The target is a bacterial MoxR family ATPase, or possibly one domain of it: MELRETAWNLLKTVDQVILGKSGETREVLAAMLAGGHVLLEDIPGVGKTSLAVAFSRLLGFQWNRVQFTPDVLPSDLTGFSMYRRDTQTFEYQPGAVFCNLLLADEINRTSPKTQSALLEVMEERQVTVDGETREVPSPFFVIATQNPFGTAGTQMLPAAQVDRFMISLSLGYPDFENEIAMAKGEDAGTRAKKLEPQADIETFEEMRRQVKEVYMDDDLYEYIVKLMTATRESLYLEMGASPRGTLALVRMAKASAWLRGSDFVIPQDVKEQFSYVAKHRIILNGKARADGVAKEDVLRGILSTIRTPDFGRKKKHA

The starting design is a 66-residue minibinder: DSEDEKELKRQLADYRAQYIHEEIENPEEPLSDDQKEEKLRLYDAFLLRAYKHIRKLIREKRAAKQ

Structure prediction before any mutation:
Amino acid sequence: MELRETAWNLLKTVDQVILGKSGETREVLAAMLAGGHVLLEDIPGVGKTSLAVAFSRLLGFQWNRVQFTPDVLPSDLTGFSMYRRDTQTFEYQPGAVFCNLLLADEINRTSPKTQSALLEVMEERQVTVDGETREVPSPFFVIATQNPFGTAGTQMLPAAQVDRFMISLSLGYPDFENEIAMAKGEDAGTRAKKLEPQADIETFEEMRRQVKEVYMDDDLYEYIVKLMTATRESLYLEMGASPRGTLALVRMAKASAWLRGSDFVIPQDVKEQFSYVAKHRIILNGKARADGVAKEDVLRGILSTIRTPDFGRKKKHA
Amino acid sequence: DSEDEKELKRQLADYRAQYIHEEIENPEEPLSDDQKEEKLRLYDAFLLRAYKHIRKLIREKRAAKQ
């Protein structure tokens, strides 16, 4: 219980800095507790830097930001060896991934090679440069964005690549009061930089261990599989969520339960996390576009159709 | 018995009461009395499985500290 109180106080503090976004900031923390990376579906200027700074200050994380442009190279992420004339040796220069929290802006604006380098580090938690493998710091999390309103030639990443992000969500525009503060020069970034640590990495890793220990009943595993299978059987989807999405929903439901103050998952934890896990993993088909059906509509329909577990009843009647 | 086990029992009672309020007393679709009894019996079975599992973890951690 003490670690949960630390997490709740942390979220309370973030709420005082990132005004009106308590649900979204809670989901970002839940994803980090679940061991996952976060995809933000936002336009520029919605306070994502302030979010990264706030969490990093409060948790004692080292953080970096990379603005992805066509000029960003894989070596900007992974590092490179530089010749030192004074020692006549090559010296490794760490790349941007050597941090606990990487804010990766507009990842769809860079080359496929640079995108692949990022996704590989996200999966492997290490880099290999000139035959030498180095682990990135632990924990390691990426918060990434894509620009949905790009210029000519800008494309969203394929679903197979964004499948590496545990959840997606939108932070959204600032609320009325926060936008007033921005106009006055009292931005959230300035407030976030003044935050003092409320936890350290060791404390955060213990929170993650407790999240893994949250009980998930077999009937809830079945419910999760039914939800994810329904995305693959939908008449509005060209592509449903992969089994990686199933694992993500299990982990997010446990993090949700832990943050709720519970040692076990209930059906509501699964329902609340389903859209965050599934939305970026599905592709609408032509029928959905013709009928004006959005991804949100499909996912809501699946939640309405797939009944929550009855905890022990066998399905003999359809 | 332990403080952790007592807190677990309180949490389970709270979630049972919440389930009764949300799913038995205020269901999306009307329920017969027999359906209400069956839903609650099944939820109680789920809560019992959760209790046994978590109690085992609590007792294992307590034994490891001794």

The binder lays two helices against a site made largely of loops. There the target offers the aromatic rings of Tyr215, Phe264 and Phe311, along with the acidic side chains of Glu213, Asp217 and Asp219. Every structure and binding outcome here is a computer prediction, with nothing measured at the bench. Each variant is compared with its parent, the best design up to that point.

Does Glu29Asp compromise binding relative to the starting design? No, it is predicted to roughly match it. Position 29 lies in a binder loop, where neither glutamate nor the shorter aspartate keeps a steady contact with the target. Trimming the side chain while keeping its charge seems to matter little, and Glu29 stays.

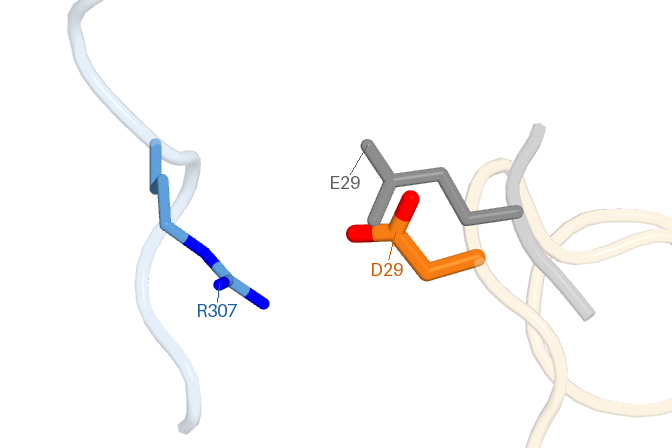
Glu29Asp and the target's Arg307, with the old side chain in gray, the new one in orange and the target in blue. Throughout, dashed lines are the polar contacts of just the one model drawn; the text counts only contacts that most of the models share.

Is Phe46Val likely to be harmful to binding? Yes, it is predicted to be very harmful. In the parent, Phe46 reaches from the second helix to rest against the target's Asp217, Phe264 and Phe311. Valine is also hydrophobic, but probably too short to span those residues, and the variant has no reliable placement on the target. Phe46 is kept.

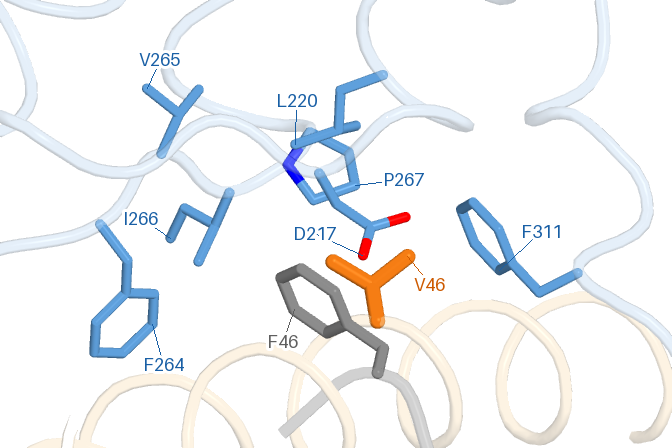
Phe46Val among target residues including Asp217, Phe264 and Phe311.

Suppose Arg49Glu is introduced into the binder: what happens to its binding? It is expected to weaken sharply. Arg49, on the second helix, forms salt bridges with the target's Asp217 and Asp219. Glutamate brings a negative charge to that acidic pair, presumably turning attraction into repulsion. No convincing complex emerges, and the parent stands.

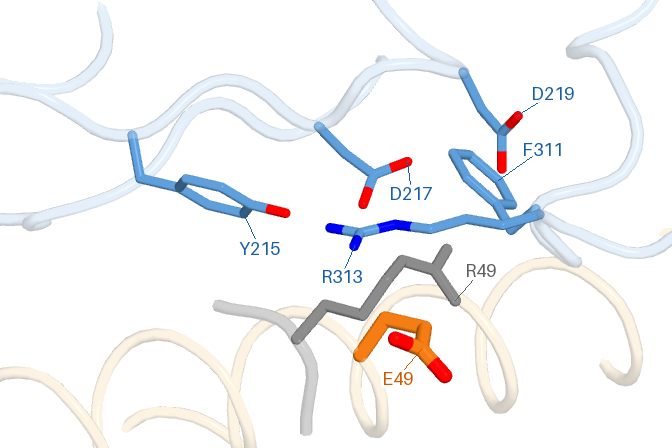
Arg49Glu with the target's Asp217, Asp219 and Arg313 among its neighbours.

Is the Ile54Trp variant worse at binding the target than the parent? Yes, its predicted binding is worse. Ile54, further along the second helix, nestles against the target's Tyr215, Asp263 and Phe264. Tryptophan may be too bulky for that space, although the variant's position is too uncertain to show a specific clash. Isoleucine stays.

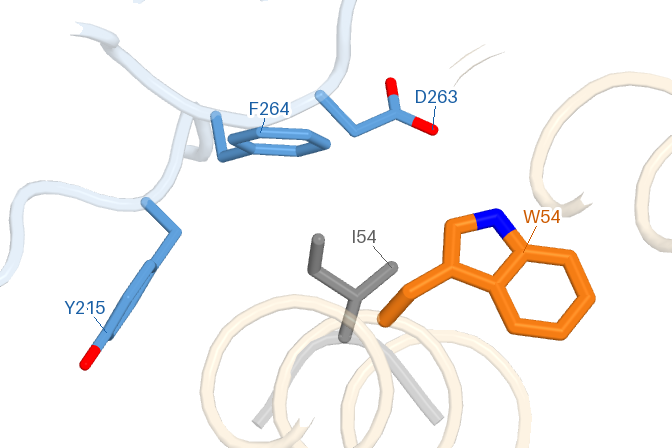
Ile54Trp beside the target's Tyr215, Asp263 and Phe264.

Will the target be bound less tightly after Arg49Phe? Yes, far less tightly, according to the prediction. Phenylalanine cannot replace the salt bridges to the target's Asp217 and Asp219, and the variant finds no dependable way to dock. Since a neutral ring also fares badly, losing the positive charge is probably costly even without glutamate's repulsion. Arg49 remains.

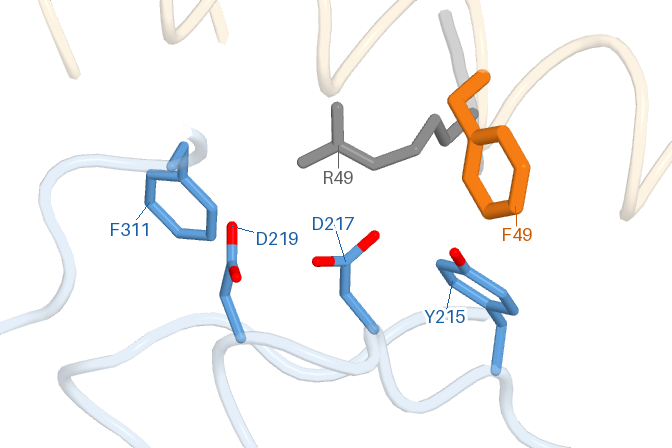
Arg49Phe laid onto the parent's pose, near the target's Tyr215, Asp217, Asp219 and Phe311.

Does Glu7Tyr compromise binding relative to the parent? No, it is a predicted improvement. Glu7, on the first helix, only grazes the target's Met1. Tyrosine settles against Met1 and makes a hydrogen bond to the backbone of the target's Gly261. The gain plausibly comes from combining a ring for packing with a hydroxyl that can donate a hydrogen bond. This variant becomes the parent.

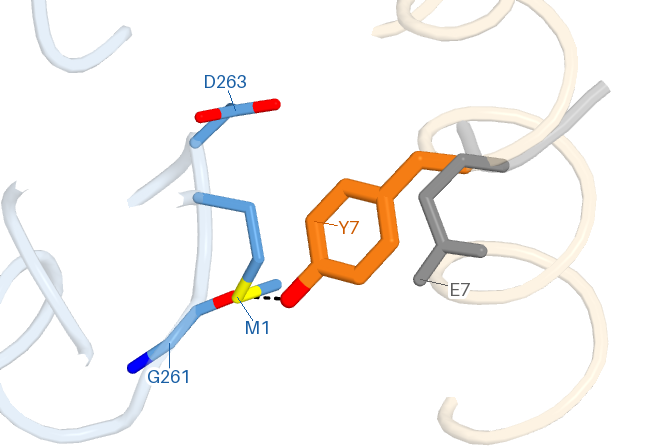
Glu7Tyr with the target's Met1, Gly261 and Asp263.

Is Gln11Tyr likely to harm binding? Yes, the computed loss is large. Gln11, a helical turn from the binder's Tyr7, hydrogen bonds to the target's Gly261 backbone and touches Ser262. Tyrosine keeps those contacts, adds hydrogen bonds to Ser262 and the Asp263 backbone, and reaches Phe264.

Elsewhere, however, the binder's Tyr7 loses its hydrogen bond to Gly261, and its Ile54 comes away from the target's Tyr215 and Phe264. The larger side chain may win local contacts at the expense of the overall fit, and Gln11 is retained.

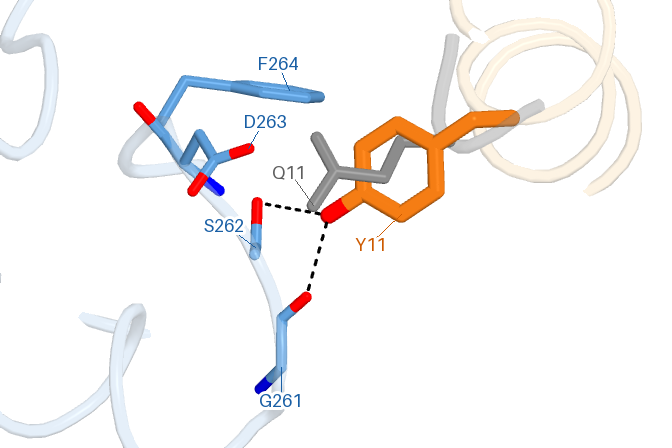
Gln11Tyr along the target loop from Gly261 to Phe264.

Suppose the binder carries Ile54Val: what happens to its binding? The prediction is for little change at all. Of isoleucine's target partners, Tyr215, Asp263 and Phe264, valine keeps only Asp263. Meanwhile the binder's Leu8 picks up the target's Phe264, and its Phe46 picks up Leu220, which may compensate. Position 54 seems to tolerate a small trim better than tryptophan's bulk, but the substitution is not carried forward.

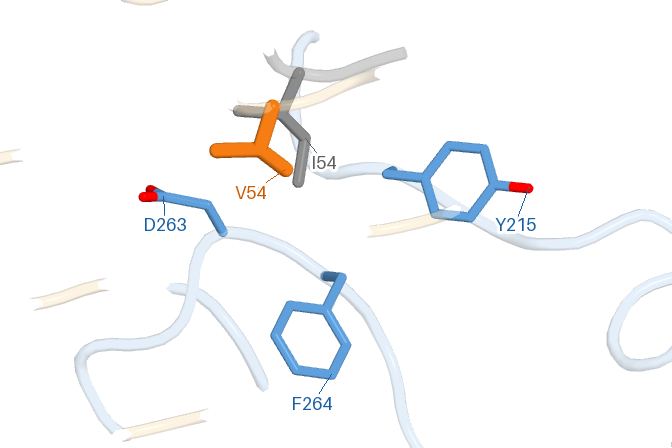
Ile54Val facing the target's Tyr215, Asp263 and Phe264.

With Tyr7 now in place, is the Phe46Val variant worse at binding than its parent? Yes, it is again predicted to be far worse. Without the ring that lies against the target's Asp217, Phe264 and Phe311, the binder has no well-defined placement. The added contacts on the first helix apparently cannot make up for that loss, so Phe46 stays.

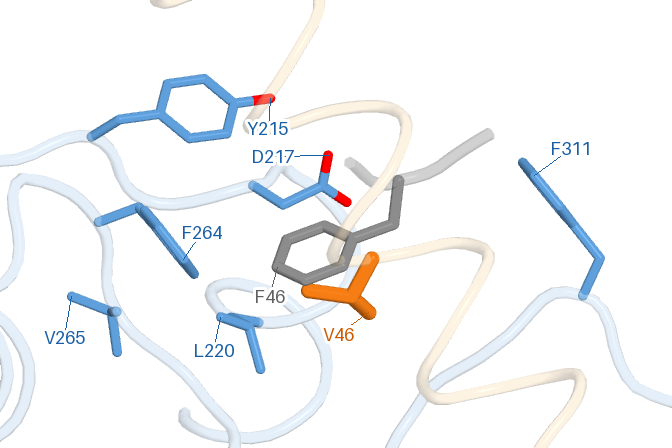
Phe46Val in the Tyr7 parent, with target residues including Asp217, Leu220, Phe264 and Phe311.

Will the target be held less tightly after Ala50Asp? Yes, the modelled binding is much weaker. Ala50, on the second helix, tucks its methyl group against the target's Tyr215 and Phe264, a setting probably too tight and too nonpolar for a carboxylate. The variant adopts a different pose, with Asp50 touching the target's Pro158, Ala159 and Met239 and hydrogen bonding to the backbone of Ala159 and Ala160. It is set aside.

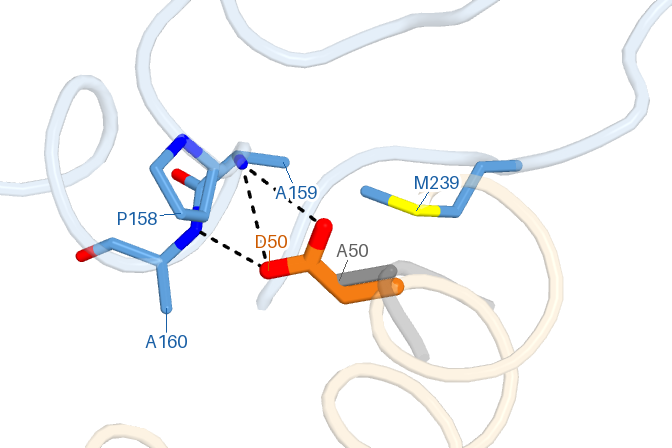
Ala50Asp, with the parent laid onto the new pose beside the target's Pro158, Ala159, Ala160 and Met239.

Does Ala50Pro compromise binding compared with the parent? Yes, it is predicted to compromise it severely. Proline lacks the backbone hydrogen that a helix needs for its regular bonding, so it may distort the very stretch that meets the target's Tyr215 and Phe264. No trustworthy arrangement of the two proteins appears, and the parent is unchanged.

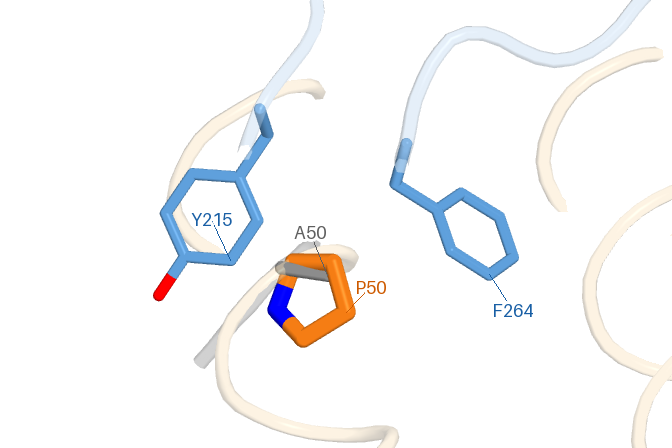
Ala50Pro next to the target's Tyr215 and Phe264.

Is Leu42Asn likely to be harmful to binding? No, it is expected to be beneficial. Leu42, on the second helix, leans on the target's Asp310, Phe311 and Gly312. Asparagine still touches Phe311 and Gly312, and it hydrogen bonds to the backbone of Asp310. An amide probably suits this loop because it can pair with backbone groups that leucine can only cover. Asn42 joins Tyr7 in the parent.

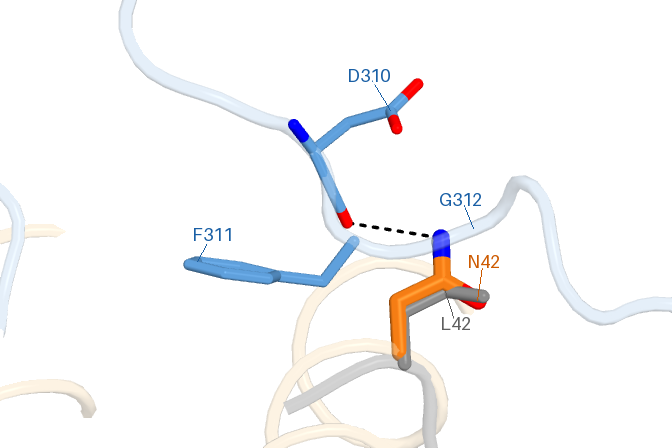
Leu42Asn against the target's Asp310, Phe311 and Gly312.

Suppose Ala50Ser is introduced: how does binding respond? It is predicted to weaken greatly. Serine still meets the target's Tyr215 and Phe264, but the binder's Ile54 loses touch with both. New contacts from the binder's Leu8, Tyr15 and Phe46, to the target's Phe264, Ser262 and Ile266 respectively, do not rescue it. Even a small hydroxyl may be costly to bury against these rings, and alanine stays.

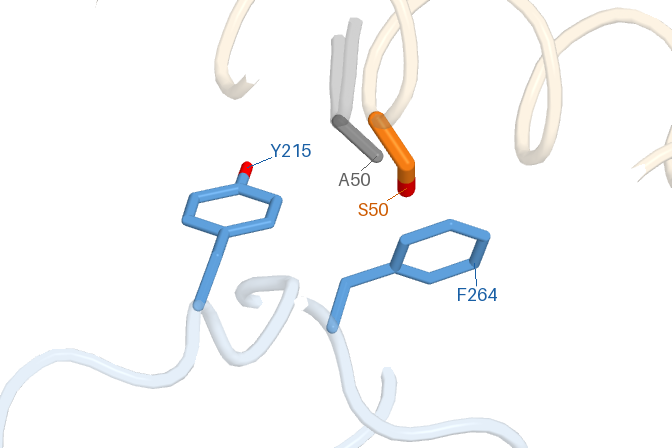
Ala50Ser with the target's Tyr215 and Phe264.

Is the Tyr43Val variant worse at binding the target than the parent? No, its computed binding is better. Tyr43, on the second helix, rests on the target's Phe311, which valine only brushes. The binder's Tyr19 now meets Phe311 from the first helix, while its Tyr15 gives up packing and hydrogen bonding with the target's Arg260. A smaller residue may make room for Tyr19, though the contacts alone do not clearly explain the gain. Val43 is carried forward.

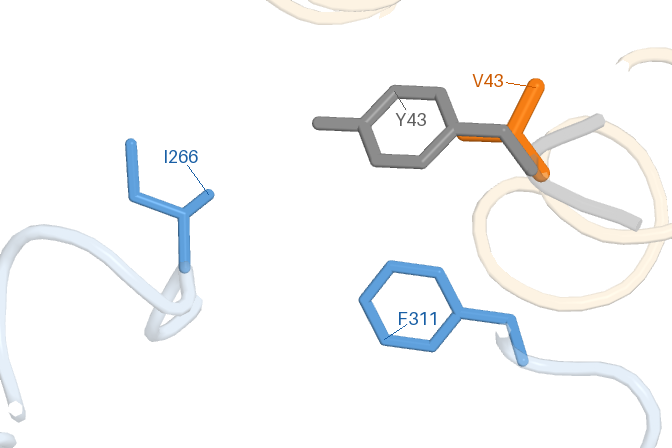
Tyr43Val near the target's Ile266 and Phe311.

Will the target be bound less tightly after Tyr15Ile? Yes, predicted binding falls steeply. At this position on the first helix, both side chains touch the target's Phe264 and Ile266. The differences lie elsewhere: the binder's Asn42 loses its hydrogen bond to the target's Asp310 backbone and its contact with Phe311. The binder's Lys39 gains a salt bridge to Asp310, and its Val43 and Leu57 settle against Phe311 and Glu213 respectively. This mixed exchange leaves the size of the loss unexplained, although the ring may help seat the helices. Tyr15 is kept.

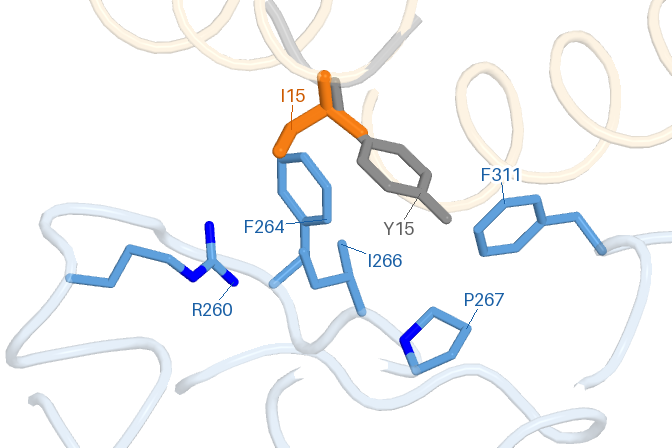
Tyr15Ile among target residues including Arg260, Phe264, Ile266 and Phe311.

The best design of the series is Glu7Tyr/Leu42Asn/Tyr43Val, which has a confidently modelled interface and is predicted to bind far better than the starting design: DSEDEKYLKRQLADYRAQYIHEEIENPEEPLSDDQKEEKLRNVDAFLLRAYKHIRKLIREKRAAKQ

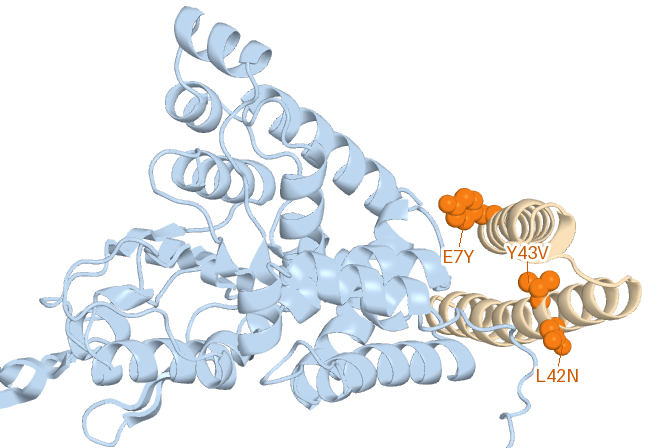
The whole complex, with the target in pale blue, the binder in pale orange and the Glu7Tyr/Leu42Asn/Tyr43Val side chains as orange spheres.

Against this target, the predictions favor a closely fitted nonpolar core over Tyr215, Phe264 and Phe311. On the binder, that means a large aromatic ring at 46, alanine at 50, a medium aliphatic side chain such as isoleucine or valine at 54, and tyrosine at 15. At 43, valine is preferred to tyrosine. Around the core, they favor a positive Arg49 facing the target's Asp217 and Asp219, and side chains that hydrogen bond to the backbone of the target's loops: Tyr7 and Gln11 along Gly261 to Asp263, and Asn42 at Asp310.

The binder changes they disfavor are swapping the rings at 15 or 46 for short branched side chains, removing or reversing the charge at 49, putting a polar residue or proline at 50, and crowding 11 or 54 with a bulky aromatic.